User: What surface does this minibinder cover on its target, a eukaryotic HIT domain-containing protein?

Target: MSGGAVQQSPPGEEVAAQAASLFKDSGSPTIFDKIIAKVIPSKIVYEDDKVLAFRDLNPQAPTHILIIPKHRDGLTQLSKAEERHKEILGELLYASTVVAKKEKLDDGYRIVINDGPQGCQSVYHLHIHLVGGRQMKWPPG

Starting binder: QNEGESPYIEYQLDGLEDYANDDGRTVEDLKKLLKVAERMLKHPKYKNNKRLRRIYRRAKKKLKRRLREEKKAAQ

Here is the predicted structure of the unmutated complex.
């Protein structure tokens, strides 16, 4: 947005995050549970017993992949992590590096975990965004 | 623009609808829902979504009913 440009409506990601925060603790299946169960289609990039990586259904970069635990185990968001989650968190982060290599992101990439409404979290199932294939800007956000 | 075809949009609307339909929603809960729905309806992705407008209208009617119930209970 430039100083002289037409005013924009709120970004879709911010309004989606506001909506999701109302039902973050519902216990109902999320869209990611449906993707894990293969009920809705996805482009899977990596999968093992604990982790699934798939292309975001609404990509924001040439490479935009979500890396998620197949079992939520109370990990609706990063801030819910407990000591028992250290192993899966490490596995998710490591899987991100494997995926980045497969996607040939040798020139760099960004890992993002959104937490809560101010972090623009829109699905309450822990997920890492792997974003690359273009210049990442600084500062974030 | 494909209203209602994105799985993310359908997920968001499912969540809002379940929130609105929960009989345990208070006046404050319904006010929060209405504010969120109003912001969504200003966005091009959602402004023509008939399902979202229906959720909004039903929640507004429910809020009016709850306000009458609160006024009656305070007498």
């Amino acid at each position: 947005m430039s100083g002289g440009a037409v005013q924009q409506s709120p970004p879709g990601e911010e309004v989606a995050a506001q909506a999701a925060s109302l039902f973050k603790d519902s216990g109902s299946p999320t869209i990611f549970d449906k993707i894990i169960a293969k009920v809705i289609p996805s482009k899977i990039v990596y999968e093992d017993d604990k982790v699934l990586a798939f292309r975001d259904l609404n990509p924001q970069a040439p490479t935009h992949i979500l890396i998620i635990p197949k079992h939520r185990d109370g990990l609706t968001q990063l801030s819910k992590a407990e000591e028992r989650h250290k192993e899966i968190l490490g596995e998710l982060l490591y899987a991100s590096t494997v995926v980045a290599k497969k996607e040939k992101l040798d020139d760099g990439y960004r890992i993002v975990i959104n937490d809560g409404p101010q972090g623009c979290q829109s699905v309450y199932h822990l997920h890492i965004h792997l974003v690359g294939g273009r210049q990442m800007k600084w500062p974030p956000g | 623009q494909n209203e209602g075809e994105s799985p993310y949009i359908e997920y968001q609307l499912d969540g809002l609808e379940d929130y609105a339909n929960d009989d345990g929603r208070t006046v404050e809960d319904l006010k929060k829902l209405l504010k969120v729905a109003e912001r969504m309806l200003k966005h091009p992705k959602y402004k023509n979504n008939k399902r979202l407008r229906r959720i909004y209208r039903r929640a507004k009617k429910k809020l009016k009913r709850r306000l009458r119930e609160e006024k009656k209970a305070a007498q």

Expert: It covers a largely nonpolar patch: the target's helical stretch from G12 to F23, the preceding P10 and P11, and residues around I31, L57 and V123. The binder faces it with its first two helices and the loop after the second. Every structure and outcome here reflects a model's prediction of the interface rather than a laboratory measurement.

User: What does Y8H+Y19F do in the binder's first helix?

Expert: Predicted affinity falls sharply. Binder Y8 rests against target I31, L57, N58 and V123 and hydrogen-bonds to D56, whereas the smaller, more polar histidine only grazes I31 and N58. Binder F19 keeps the contact with target L22, so position 8 is the likelier cause. A new hydrogen bond from binder Y11 to the target's Y124 backbone does not compensate.

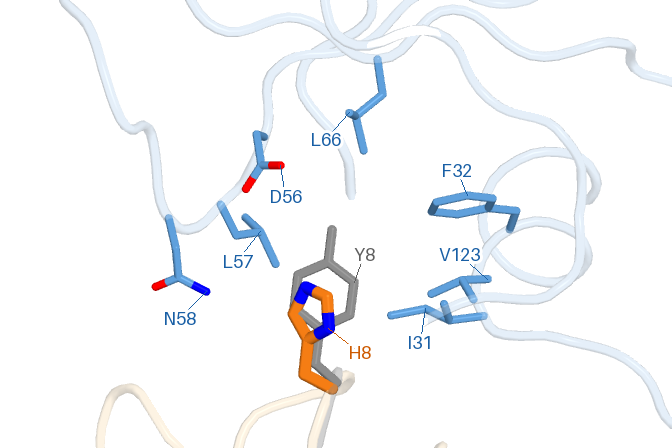
Y8H near target I31, D56, L57, N58 and V123, with the old side chain gray, the new one orange and target residues blue. These views use one predicted model apiece and draw its polar contacts as dashes; the text goes by what most predictions agree on, which may be fewer bonds.

User: What about Q12Y+L16F, in the same helix?

Expert: This is a far poorer predicted binder. Originally, binder Q12 meets target A16 and binder L16 meets target A19; the variant cannot be placed with confidence. Two bulky rings may not fit against this flat, alanine-rich helix face, though either mutation could be responsible.

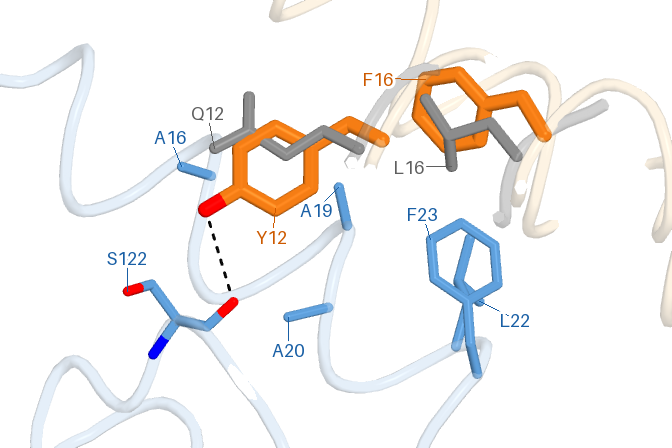
Q12Y+L16F beside target A16, A19, A20 and F23.

User: And Y8F+Q12I?

Expert: The pair is predicted to be advantageous and gives the best design so far. Without its hydroxyl, binder F8 gives up the bond to target D56 and settles against A16, S122 and V123. Binder I12 brushes target A16, A19, A20, F23 and S122, while binder P7 leaves target L57. Greasier side chains plausibly suit this patch, but the credit cannot be divided.

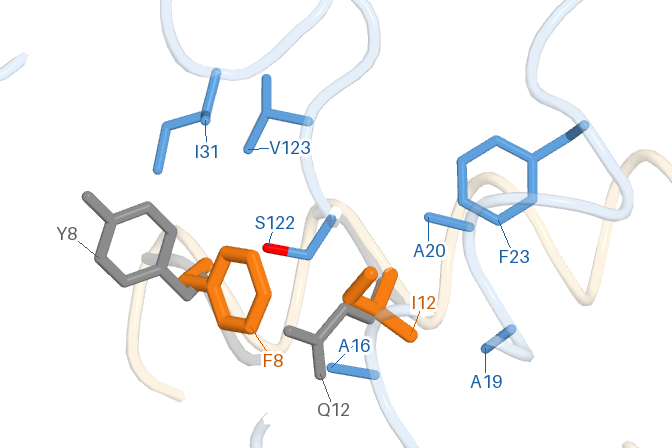
Y8F+Q12I among target A16, A20, F23, S122 and V123.

User: Building on that, how does Y19F+A20L fare?

Expert: Predicted affinity is about unchanged, so neither mutation is kept. Binder F19 leans on target L22 as tyrosine does, and binder position 20 makes no lasting contact with either side chain. The hydroxyl at 19 seems dispensable, which adds to the suspicion of Y8H earlier.

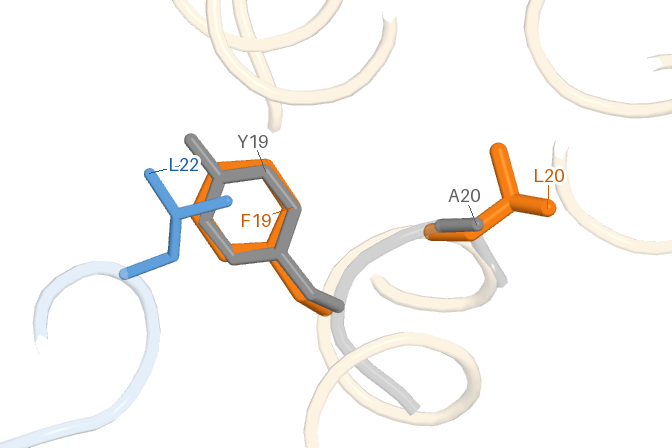
Y19F+A20L, shown with target L22.

User: What happens with H43Y+K45Q, in the loop after the second helix?

Expert: Predicted affinity rises, and both mutations join the best design so far. Binder H43 contacts target P11 and G12 and hydrogen-bonds to the G12 backbone. Tyrosine loses that bond but spreads across P10, P11, G12 and V15, while binder Y46 leaves V15. Binder Q45 skims target G12, where lysine has no steady contact. Aromatic rings pack well on prolines, but either mutation could supply the gain.

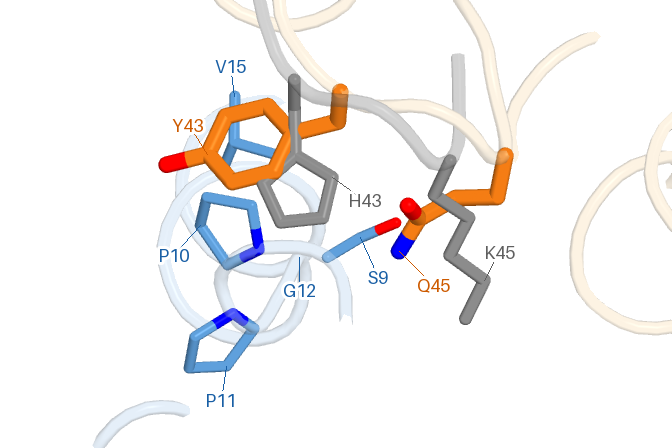
H43Y+K45Q near target P10, P11, G12 and V15.

User: How about E5R+R39K?

Expert: It is predicted to be tolerated, without a gain, and is not adopted. Binder position 5, ahead of the first helix, has no stable contact with either charge. In the second helix, lysine loses binder R39's hydrogen bond to target Q18 and only grazes V15 and Q18, suggesting that the bond adds little.

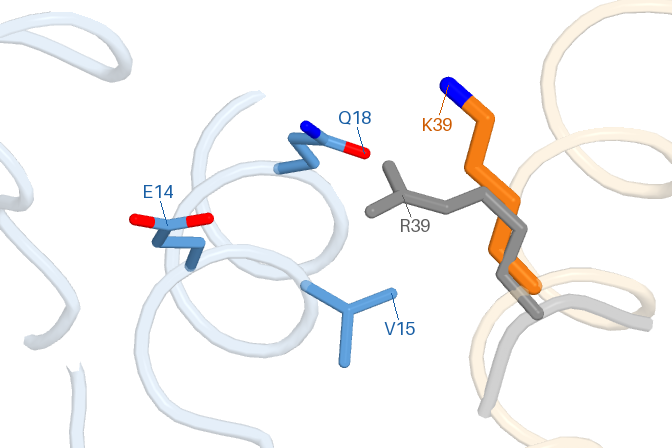
R39K beside target E14, V15 and Q18.

User: What comes of P7A+L16I, in the first helix?

Expert: The variant is a comparable predicted binder, so the best design so far stands. Binder P7 only skims target I31 and I40, and alanine still skims I31. Binder I16 covers target A19 and F23 just as leucine does, as might be expected of a nonpolar side chain of equal size.

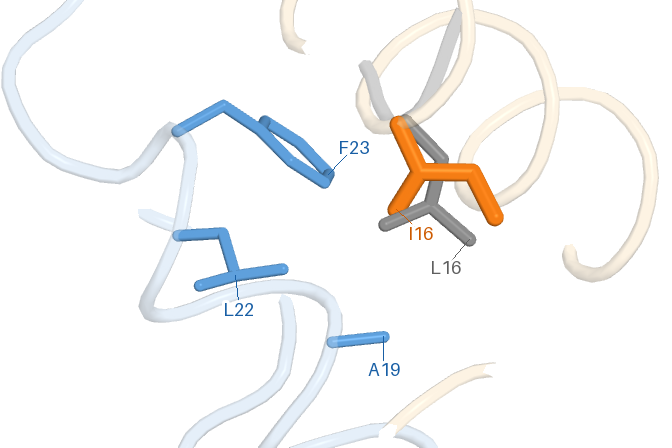
L16I with target A19, L22 and F23.

User: And Y11E+L33K, one in each of those two helices?

Expert: That is predicted to be severely damaging. Binder Y11 normally nestles among target F23, T30, I31 and V123, and binder L33 lies against target L22. With both replaced, no reliable binding arrangement emerges. Burying charges against nonpolar surfaces is costly, which could explain harm at either position.

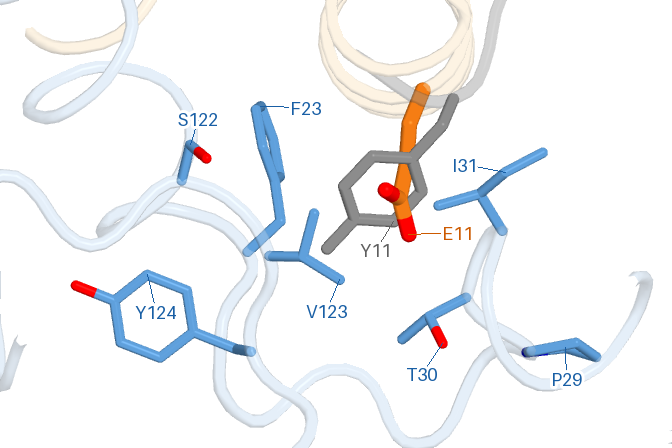
Y11E near target F23, T30, I31 and V123.

User: What about Y11K+Q45N?

Expert: Predicted affinity falls steeply, and again the binder's placement is uncertain. Binder Q45 has only a glancing contact with target G12 to lose, so removing the Y11 ring from target F23, T30, I31 and V123 is the likelier cause. That site seems to reject either charge, although neither is tested alone.

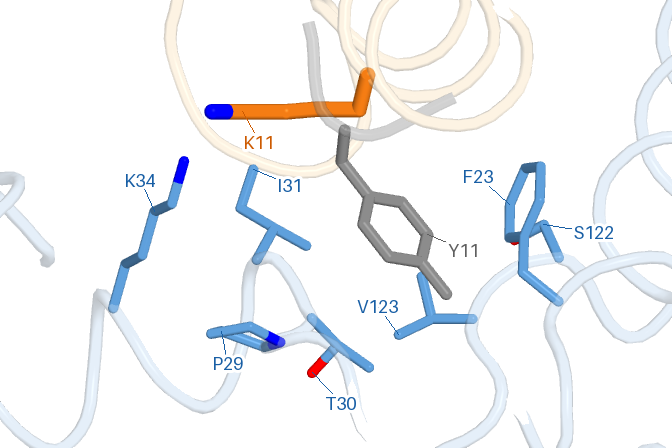
Y11K near target F23, T30, I31, K34 and V123.

User: How does R39Q+Y43F compare?

Expert: Predicted affinity holds level, and the pair is not carried forward. Binder Q39 lacks the hydrogen bond to target Q18 and just reaches V15. Binder F43 keeps target P11, G12 and V15 but loses P10. Neither the arginine's charge nor the tyrosine's hydroxyl appears essential.

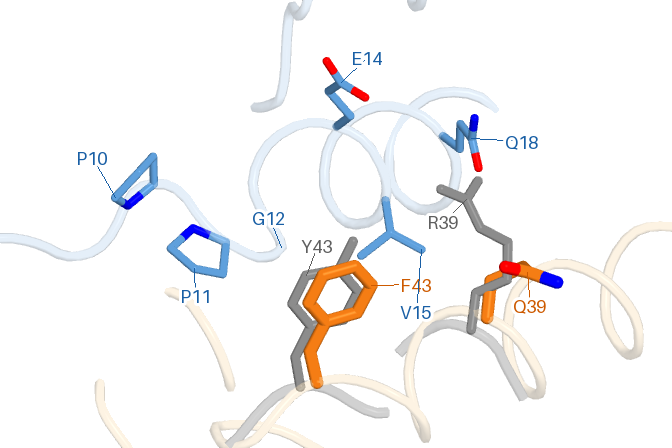
R39Q+Y43F alongside target P10, P11, G12, V15 and Q18.

User: And Y43A+P44A, in the loop?

Expert: This is predicted to be tolerated, leaving the best design so far as it is. Binder A43 only brushes target P10, G12 and V15, and position 44 has no steady contact before or after. Binder K42 now meets target P10 and binder Y46 returns to V15. These neighbours may stand in for the ring, so the earlier gain cannot simply be assigned to tyrosine packing.

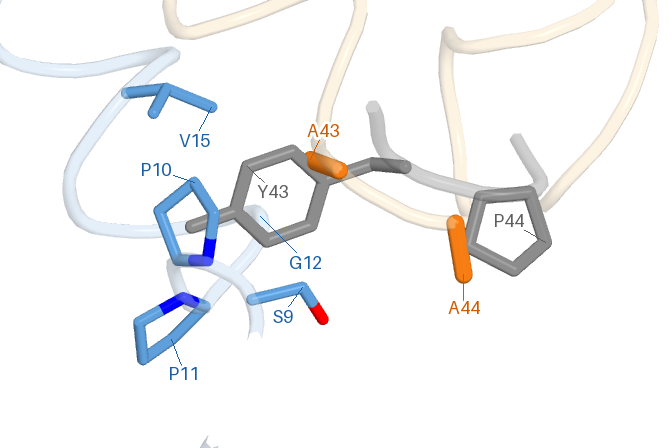
Y43A+P44A near target P10, P11, G12 and V15.

User: What does D14G+V36L do in the two helices?

Expert: Predicted affinity stays about the same, and neither is retained. Glycine removes binder D14's faint contact with target K34. Binder L36 keeps valine's contacts with target A19 and L22 and also reaches Q18. There seems to be room for a longer side chain, with no evident reward.

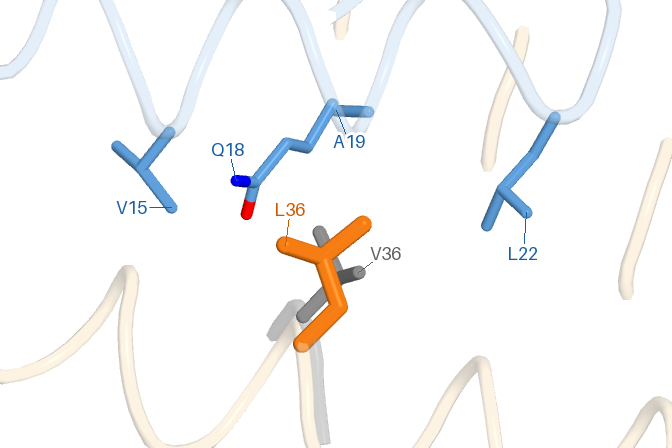
V36L beside target V15, Q18, A19 and L22.

User: What about I12L+P44F?

Expert: It is an equivalent predicted binder and is not taken up. Binder L12 sits more firmly on target A16 and A20, in place of isoleucine's light, scattered contacts. Binder F44, like proline, finds no regular partner on the target. Either aliphatic shape seems to suit position 12.

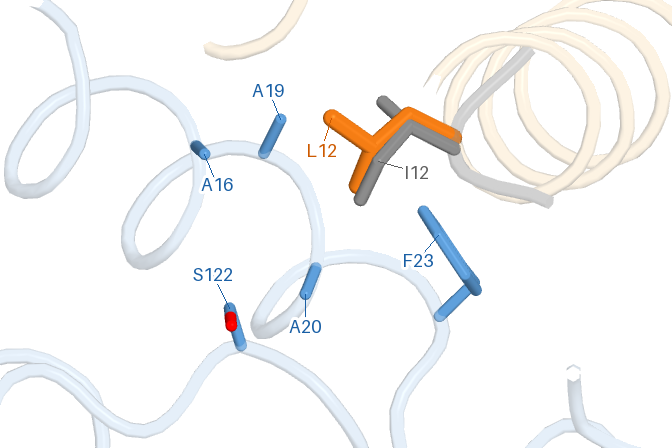
I12L with target A16, A19, A20, F23 and S122.

User: And Y19I+R39Y?

Expert: Predicted affinity falls, so both are left behind. Binder I19 still meets target L22, while binder Y39 trades the hydrogen bond to target Q18 for contact with V15, which binder Y46 also gains. Other variants lose that bond harmlessly, so the contacts do not explain the drop. Losing a ring at 19 or adding one at 39 could be responsible.

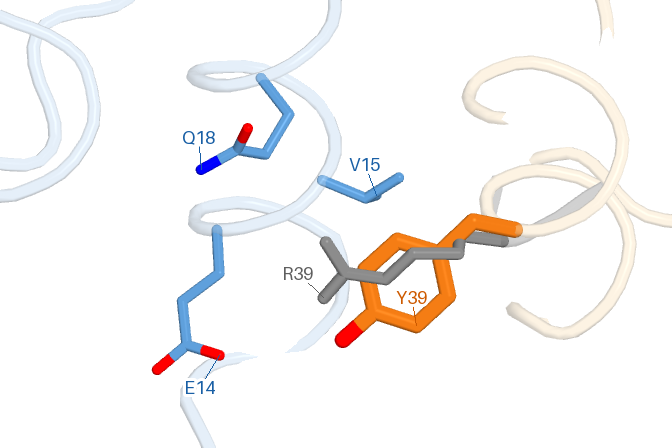
R39Y near target E14, V15 and Q18.

User: How does F8I+L16Q fare in the first helix?

Expert: The pair is predicted to be highly damaging. Unlike binder F8, which lies against target A16, S122 and V123, isoleucine only grazes I31, S122 and V123. Polar binder Q16 keeps target A19 but loses F23. Binder Y11 also loses target I31 and binder V36 loses L22, although binder P7 regains L57. The nonpolar packing seems to loosen broadly, and both mutations may contribute.

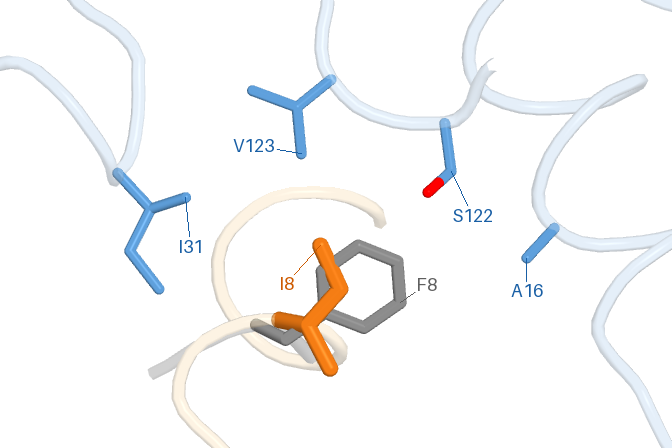
F8I among target A16, I31, S122 and V123.

User: And F8I+I12V?

Expert: This is a much poorer predicted binder. Binder I8 makes only faint contact with target I31 and V123, and the smaller binder V12 skims target A16, A19 and F23 but no longer A20 or S122. F8I is common to both large drops, suggesting that isoleucine cannot fill the ring's space, though its partner mutations may matter too.

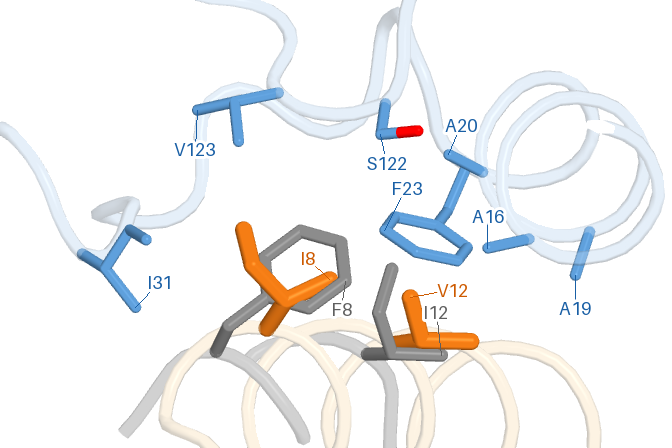
F8I+I12V near target A16, A19, F23, I31 and V123.

User: Which design is best overall?

Expert: The one carrying Y8F+Q12I+H43Y+K45Q. It is a far better predicted binder than the starting design, with a confidently modelled interface.

Final binder: QNEGESPFIEYILDGLEDYANDDGRTVEDLKKLLKVAERMLKYPQYKNNKRLRRIYRRAKKKLKRRLREEKKAAQ

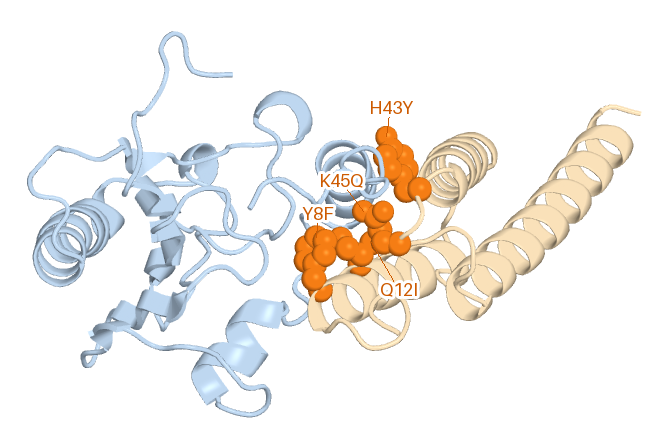
The final complex, with the target pale blue, the binder pale orange and side chains that differ from the start as orange spheres.

User: What does this target want from a binder?

Expert: The predictions favor a nonpolar face anchored by aromatic rings on the first helix: binder F8 against target A16, S122 and V123, and binder Y11 among target F23, T30, I31 and V123. Beside these, they favor leucine or isoleucine at binder positions 12 and 16, over the target's alanines and F23. Binder 19, as tyrosine or phenylalanine, and L33 cover target L22, while valine or leucine at 36 and M40 continue the nonpolar face over target A19.

The edges are more forgiving in the predictions. Binder 39 accepts arginine, lysine or glutamine, and Y43 with Q45 is favored at the target's proline-rich loop, although phenylalanine or alanine at 43 is tolerated.

Since mutations come in pairs, the cautions are inferences. The predictions argue against histidine or isoleucine at binder position 8, a charge at 11, rings at both 12 and 16, and Y19I with R39Y, and less clearly against glutamine at 16 or lysine at 33.